Student: What surface of the target does this nanobody cover?

Tutor: A patch of helices, neighbouring loops and a little strand on the protein with UniProt accession C3NG28. All structures and outcomes here are computed, and none is confirmed by experiment.

Student: The target sequence is: MLIIIRPSGEIALKSPRSRRNFEHTLANNIRSVIKEGKIWRSQGVLFLEVNDNNKNIEELSKVFGIASFSPVMSIKSYNNNLEDIINKAKEVFAEIVKGKIFSVRAKRIGSHNFTSLDVQRKVGEALYPFSRGVNLENPEVEVFIEIRNDVAYFYYKIIKGPRGLPVGVAGKTVVLFSGGIDSPVATWMMMKRGSIPVILNFNLGGSVHRKFVLEELSVLRKWSGGHKLKLFIVNGTDVLIKLSQIEKRNRVVMLKRVMYKVAERLCDKANAKSITTGESLSQVSSQTMTNLYVTEYGIKYPIFRPLIGFDKEEIVELARKIGTYEYSIKLPEYCAISTKARTSVELDEVLKDEENLNIDYEKVLENSEVIEI

The starting binder is: EVQLVESGGGLVKPGGSLRLSCAASGFTFSQSYAAWFRQAPGKEREFVSKIWTTGDTHYADSVKGRFTISRDNAKNSLYLQMNSLRAEDTAVYYCARWGRYIEHLMDIWGQGTLVTVSS

The two are predicted to dock like this:
Amino acid sequence: MLIIIRPSGEIALKSPRSRRNFEHTLANNIRSVIKEGKIWRSQGVLFLEVNDNNKNIEELSKVFGIASFSPVMSIKSYNNNLEDIINKAKEVFAEIVKGKIFSVRAKRIGSHNFTSLDVQRKVGEALYPFSRGVNLENPEVEVFIEIRNDVAYFYYKIIKGPRGLPVGVAGKTVVLFSGGIDSPVATWMMMKRGSIPVILNFNLGGSVHRKFVLEELSVLRKWSGGHKLKLFIVNGTDVLIKLSQIEKRNRVVMLKRVMYKVAERLCDKANAKSITTGESLSQVSSQTMTNLYVTEYGIKYPIFRPLIGFDKEEIVELARKIGTYEYSIKLPEYCAISTKARTSVELDEVLKDEENLNIDYEKVLENSEVIEI
Amino acid sequence: EVQLVESGGGLVKPGGSLRLSCAASGFTFSQSYAAWFRQAPGKEREFVSKIWTTGDTHYADSVKGRFTISRDNAKNSLYLQMNSLRAEDTAVYYCARWGRYIEHLMDIWGQGTLVTVSS
Repeated sequence: MLIIIRPSGEIALKSPRSRRNFEHTLANNIRSVIKEGKIWRSQGVLFLEVNDNNKNIEELSKVFGIASFSPVMSIKSYNNNLEDIINKAKEVFAEIVKGKIFSVRAKRIGSHNFTSLDVQRKVGEALYPFSRGVNLENPEVEVFIEIRNDVAYFYYKIIKGPRGLPVGVAGKTVVLFSGGIDSPVATWMMMKRGSIPVILNFNLGGSVHRKFVLEELSVLRKWSGGHKLKLFIVNGTDVLIKLSQIEKRNRVVMLKRVMYKVAERLCDKANAKSITTGESLSQVSSQTMTNLYVTEYGIKYPIFRPLIGFDKEEIVELARKIGTYEYSIKLPEYCAISTKARTSVELDEVLKDEENLNIDYEKVLENSEVIEI
Repeated sequence: EVQLVESGGGLVKPGGSLRLSCAASGFTFSQSYAAWFRQAPGKEREFVSKIWTTGDTHYADSVKGRFTISRDNAKNSLYLQMNSLRAEDTAVYYCARWGRYIEHLMDIWGQGTLVTVSS
């Protein structure tokens, strides 16, 4: 089975050098995911030759950088002869248009003795007797002919890809991965921009928490373009013990500041240039504009919050699409980082508490468990 | 009213064993984490051990392999089995509630029970 793969439109708009690099990375990611296929680039698209099975279609639809792809039903070389294209189109499409209102779309790359309109008109005439008629604006079925030099490709399916950029082109980000509903979605969104996530988890829930975090990452691994996911698990117990020494209202923001500070050290170690969180503005009392300002104050790496403007229901919809929702809802809420009490913090008070706690962030990271998924 | 009451402290020789108990009233350990702390004379209170509602445990490095935390949900009690005791284990031992939410971390303490390890 031969598949034509169309890179995301954003890739096509890059400079020639960047586009070649992004297409090369996309091809390598597809090769890593589809292990027994042959892949090559040709004039702005990729071709993949694989055995026909639904697993390959499913895996391909999760590769960031793909706008769409089409299995070709029949592939024929022709000798610049429009009649050969018409005859083959009848063979491939007659049953597809049978009893239906249809349209024909054609495009050409290269030099030919005919136009794309010639192809559309002649193939439409040849298919009309099998059909109920033609409607260019609102057909029941649309058939496609793509002529590339001396080869014509015939298809009627266009399967949507996830778009975005190939994982690997945008460097690394450290993700503060709680394992709730939001952080897996934020991870997915950063991969969609071509970033490789380095996962940092503060385990506040014991072995059950660890189990479901691992399951969520196994799901996200299907979206990583063949890149392995590195997970750092920090035991949060010692941090929580220190936090019990400060005012209750400051504890959530302080816990997050500790997480950000440990994430800074992981950025240095992993050569990542940003920290990513699943935080959205005003979703909970600890995520007000003021509290988010205090949380990130003095952090040396940019903090990316891809969900900052998202409604909770929108996040849940994405989590279901990604496949992480069913695991996220099973996480226990023991010593949760969210609070039932209102929280309102003052920057100077939080900074004084942080100085007094004198947490050794390097040691916290050094004591982490490291897993590759 | 919420209370925690420790018992089982006493004088023991180095290498000996003791078992501490903590009885809870006004709440249940099955719905909270629970922990043991200790405070030696002139020193800060330090973490000893914690048990999750799932039964998972965590220990300070200084006591790993010698101390065992457990609980009995039917008796609403927390236990600390202390073996191979050393002079540096001499302290007042406290149990504490490790609440579900961050504002309830170690918000309820017992009065403590004294353990003295001495020849």

Binder His58 hydrogen-bonds to target Asn235 and touches Thr237, while binder Leu105 rests on target Leu240. Is H58K/L105M tighter, looser or the same?

Tutor: Much looser, as predicted. The variant has no reliable pose, and neither substitution can be blamed individually.

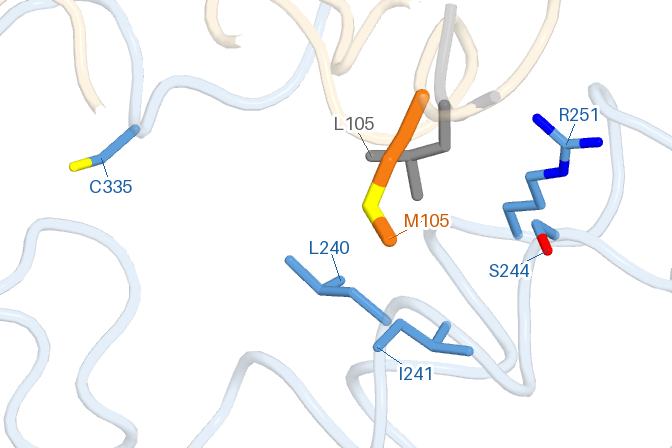
L105M near target Leu240 and Ile241, with the old side chain gray, the new orange and target residues blue. The close-ups each come from a single predicted structure, whose polar contacts are dashed; the text follows the consensus of the predictions, so the two can differ.

Student: Consider Q31E/R100F. Binder Gln31 in CDR1 has no steady contact; Arg100 in CDR3 makes a salt bridge to target Glu333 and a backbone hydrogen bond to Cys335. Does binding rise, fall or hold?

Tutor: Predicted binding falls sharply, leaving the pose uncertain. Losing the charge pair may contribute, though two things change together.

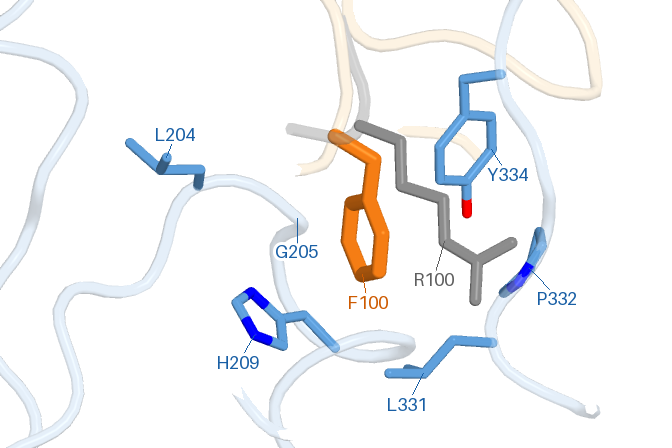
R100F near target Leu204 and Tyr334, with the old binder overlaid on the new pose.

Student: What's the verdict on Q31H/L105V, changing that glutamine and the leucine against target Leu240?

Tutor: Unfavorable: far weaker predicted binding, with no dependable contacts to explain it. The start remains the working design.

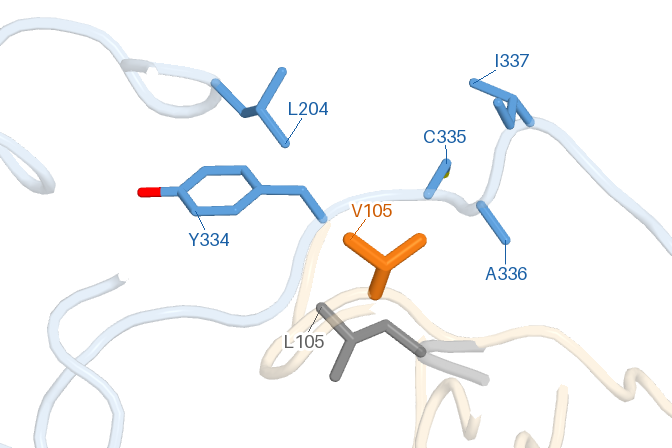
L105V near target Tyr334 and Cys335, with the old binder overlaid on the new pose.

Student: Neither binder Gln31 nor CDR3's His104 steadily touches the target. Does Q31R/H104D strengthen or weaken the complex?

Tutor: It strengthens the modelled complex and becomes the working design. Binder Asp104 forms a salt bridge with target Lys340, while binder Arg31 finds no regular partner. That suggests charge pairing helps, but neither substitution is tested alone.

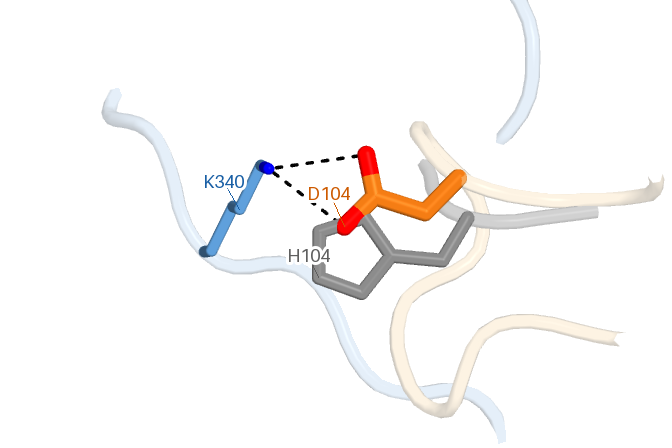
H104D beside target Lys340.

Student: Binder Asp56 in CDR2 now has no consistent contact. Is D56W tighter, looser or the same?

Tutor: Looser in the prediction, so aspartate stays. The tryptophan lies against target Gly206 and Asn235, but binder Phe37 loses target Ile241. Accommodating the large ring may shift the binder.

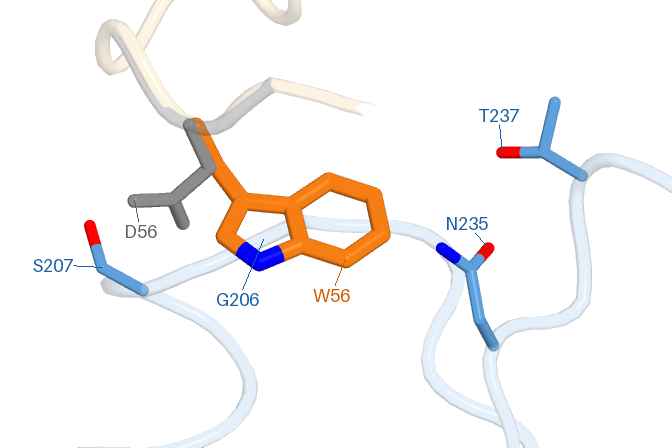
D56W near target Gly206 and Asn235, with the old binder overlaid on the new pose.

Student: Consider R100H, replacing the arginine paired with target Glu333. Does it raise, lower or preserve binding?

Tutor: It greatly lowers predicted binding, and no clear pose emerges. Histidine is shorter and mostly neutral, so, like phenylalanine, it probably cannot replace the salt bridge.

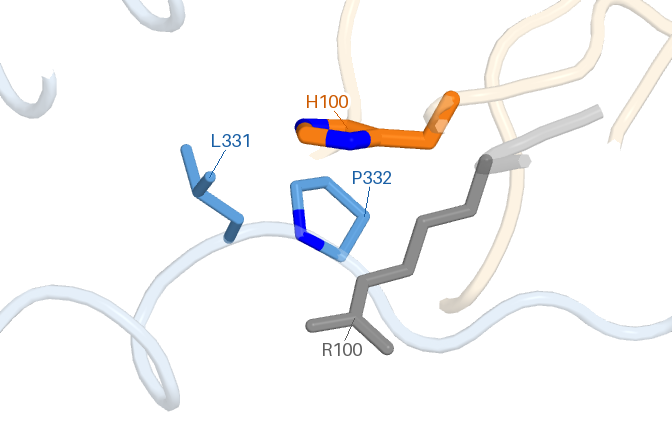
R100H near target Leu331 and Pro332, with the old binder overlaid on the new pose.

Student: Binder Trp52 in CDR2 covers target Leu204, Gly205, Gly206 and Tyr334. What's the verdict on W52H?

Tutor: Indifferent: no real predicted change, so it isn't kept. Histidine retains only target Tyr334. Gains elsewhere, including a hydrogen bond from binder Lys50 to target Leu204's backbone, may compensate.

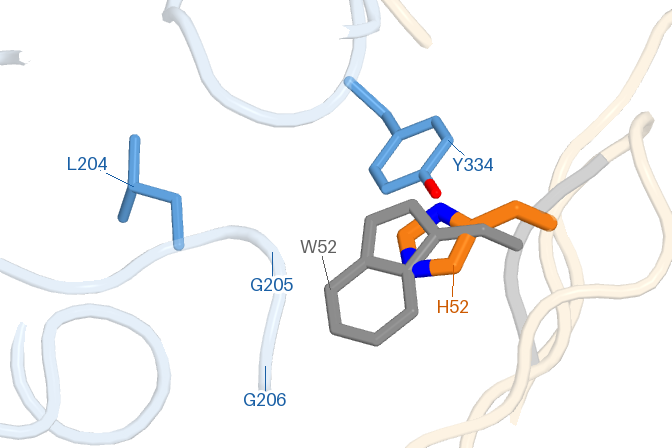
W52H beside target Leu204, Gly205, Gly206 and Tyr334.

Student: Does W52Y, replacing the same tryptophan, strengthen or weaken the complex?

Tutor: It strengthens the predicted complex and is carried forward. Tyrosine lies on target Gly205 and Gly206, while the backbones of binder Trp98 and Arg100 gain hydrogen bonds to target Tyr334. Glycines leave flat backbone exposed, and tyrosine may cover it better than histidine while crowding less than tryptophan.

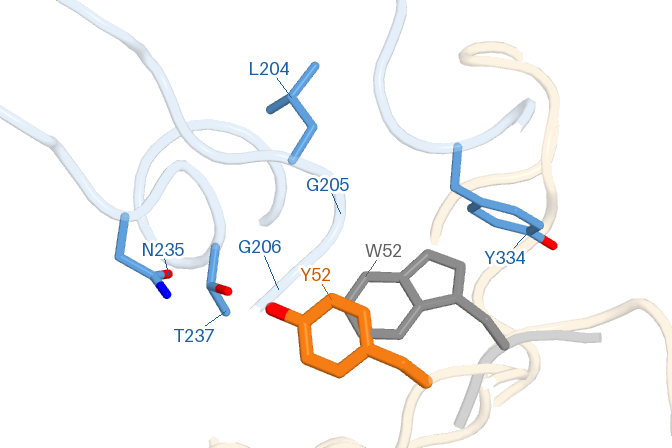
W52Y beside target Gly205, Gly206, Thr237 and Tyr334.

Student: Binder Ile102 in CDR3 nestles against target Arg251 and Val252, its backbone bonding to Arg251 and Ser338. Is I102Y tighter, looser or the same?

Tutor: Far looser, by prediction, with no trustworthy placement. The space beside that helix may be too small for an aromatic ring.

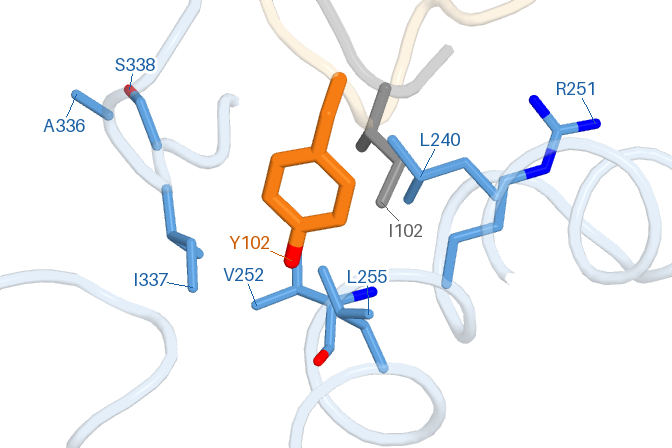
I102Y among target Arg251, Val252, Leu255 and Ser338.

Student: Consider W98L. This CDR3 tryptophan touches target Thr237, Leu240 and Ile241, and its backbone bonds to Tyr334. Does binding rise, fall or hold?

Tutor: Computed binding falls steeply, and the pose is unresolved. Leucine is hydrophobic too, but probably too small to span this largely nonpolar helix face.

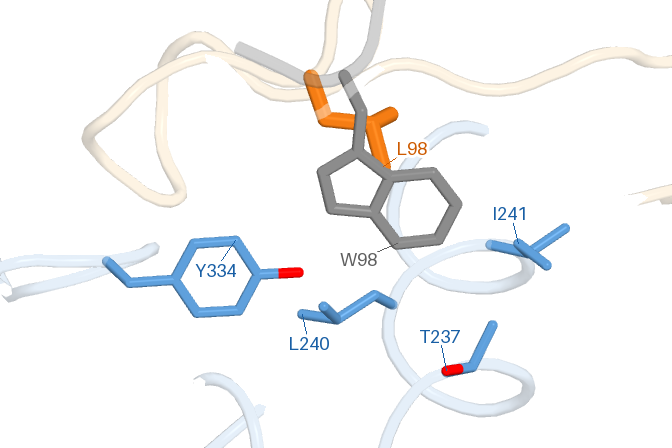
W98L beside target Thr237, Leu240, Ile241 and Tyr334.

Student: Binder Ser32 in CDR1 only grazes target Tyr334. What's the verdict on S32Y?

Tutor: Favorable: stronger predicted binding, so it joins the working design. Tyrosine also just brushes that residue. Elsewhere, binder His58 gains a hydrogen bond to target Asp238, and binder Asp104 a salt bridge to target Lys248, though other contacts disappear. The benefit may be indirect.

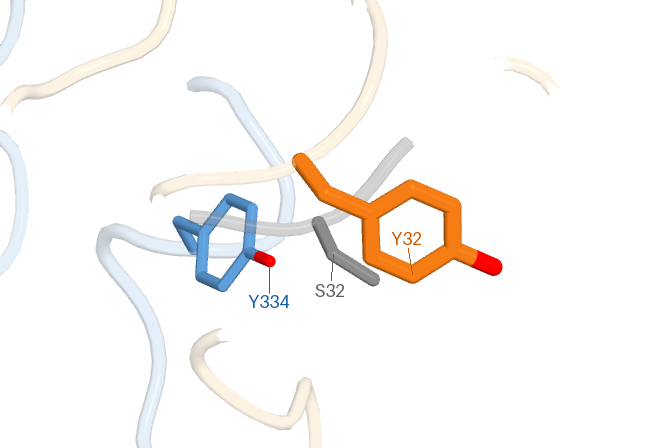
S32Y beside target Tyr334.

Student: Binder Trp98 now rests against target Thr237, Leu240, Ile241 and Tyr334. Does W98Y strengthen or weaken the complex?

Tutor: It greatly weakens the modelled complex. Tyrosine touches target Cys335 instead, and binder Arg100 loses its salt bridge. As with leucine, the likely shortfall is tryptophan's broad surface.

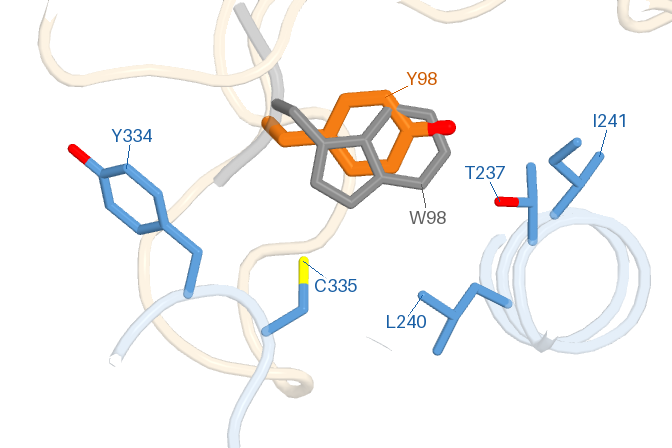
W98Y near target Leu240, Ile241, Tyr334 and Cys335.

Student: Binder Gly99 skims target Tyr334, while binder Ile102 contacts target Arg251, Val252, Leu255 and Ser338. Is G99V/I102V tighter, looser or the same?

Tutor: Much looser in the prediction, without a credible pose. Replacing glycine could strain CDR3, and shortening isoleucine could leave a gap, but these effects cannot be separated.

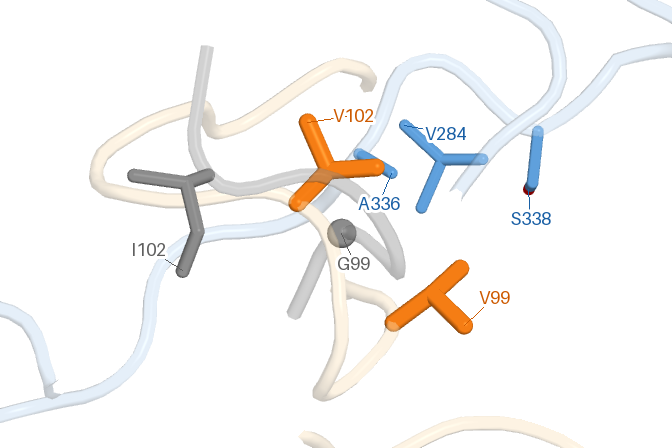
G99V/I102V near target Val284, Ala336 and Ser338, with the old binder overlaid on the new pose.

Student: Consider Y32L, replacing the tyrosine that brushes target Tyr334. Does it raise, lower or preserve binding?

Tutor: It sharply lowers predicted binding, so tyrosine stays. Leucine makes no lasting contact, binder Asp56 loses its packing against target Ser207, and binder His58 its bond to target Asp238. Position 32's own contacts don't explain so large a drop.

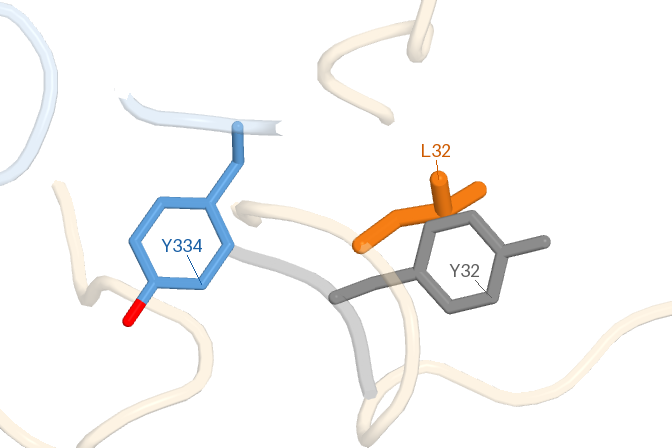
Y32L beside target Tyr334.

Student: Which design ranks highest overall?

Tutor: The one carrying Q31R/S32Y/W52Y/H104D, with a confidently modelled interface and far better predicted binding than the start: EVQLVESGGGLVKPGGSLRLSCAASGFTFSRYYAAWFRQAPGKEREFVSKIYTTGDTHYADSVKGRFTISRDNAKNSLYLQMNSLRAEDTAVYYCARWGRYIEDLMDIWGQGTLVTVSS

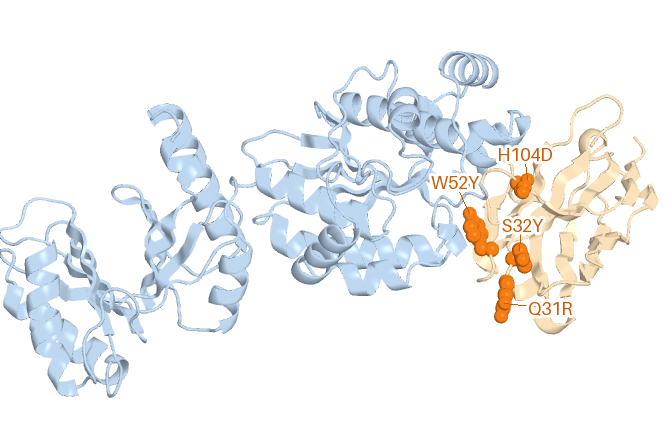
The whole final complex, with the target pale blue, the binder pale orange and side chains differing from the start as orange spheres.

Student: What does this target want from a binder?

Tutor: The predictions favor a CDR3 combining nonpolar packing with charge pairs. Binder position 98 suits a broad tryptophan over target Leu240 and Ile241, and position 102 an isoleucine against target Val252 and Leu255. Binder Arg100 meets target Glu333, and binder Asp104, introduced alongside Arg31, meets target Lys248 and Lys340. Tyrosine is favored at binder position 52, over the target's glycines, and at 32 for less obvious reasons.

They disfavor smaller side chains at binder position 98, histidine at 100, tyrosine at 102, tryptophan at 56 and leucine at 32. Keeping binder His58, Gly99 and Leu105 also looks prudent, though that evidence comes only from paired substitutions.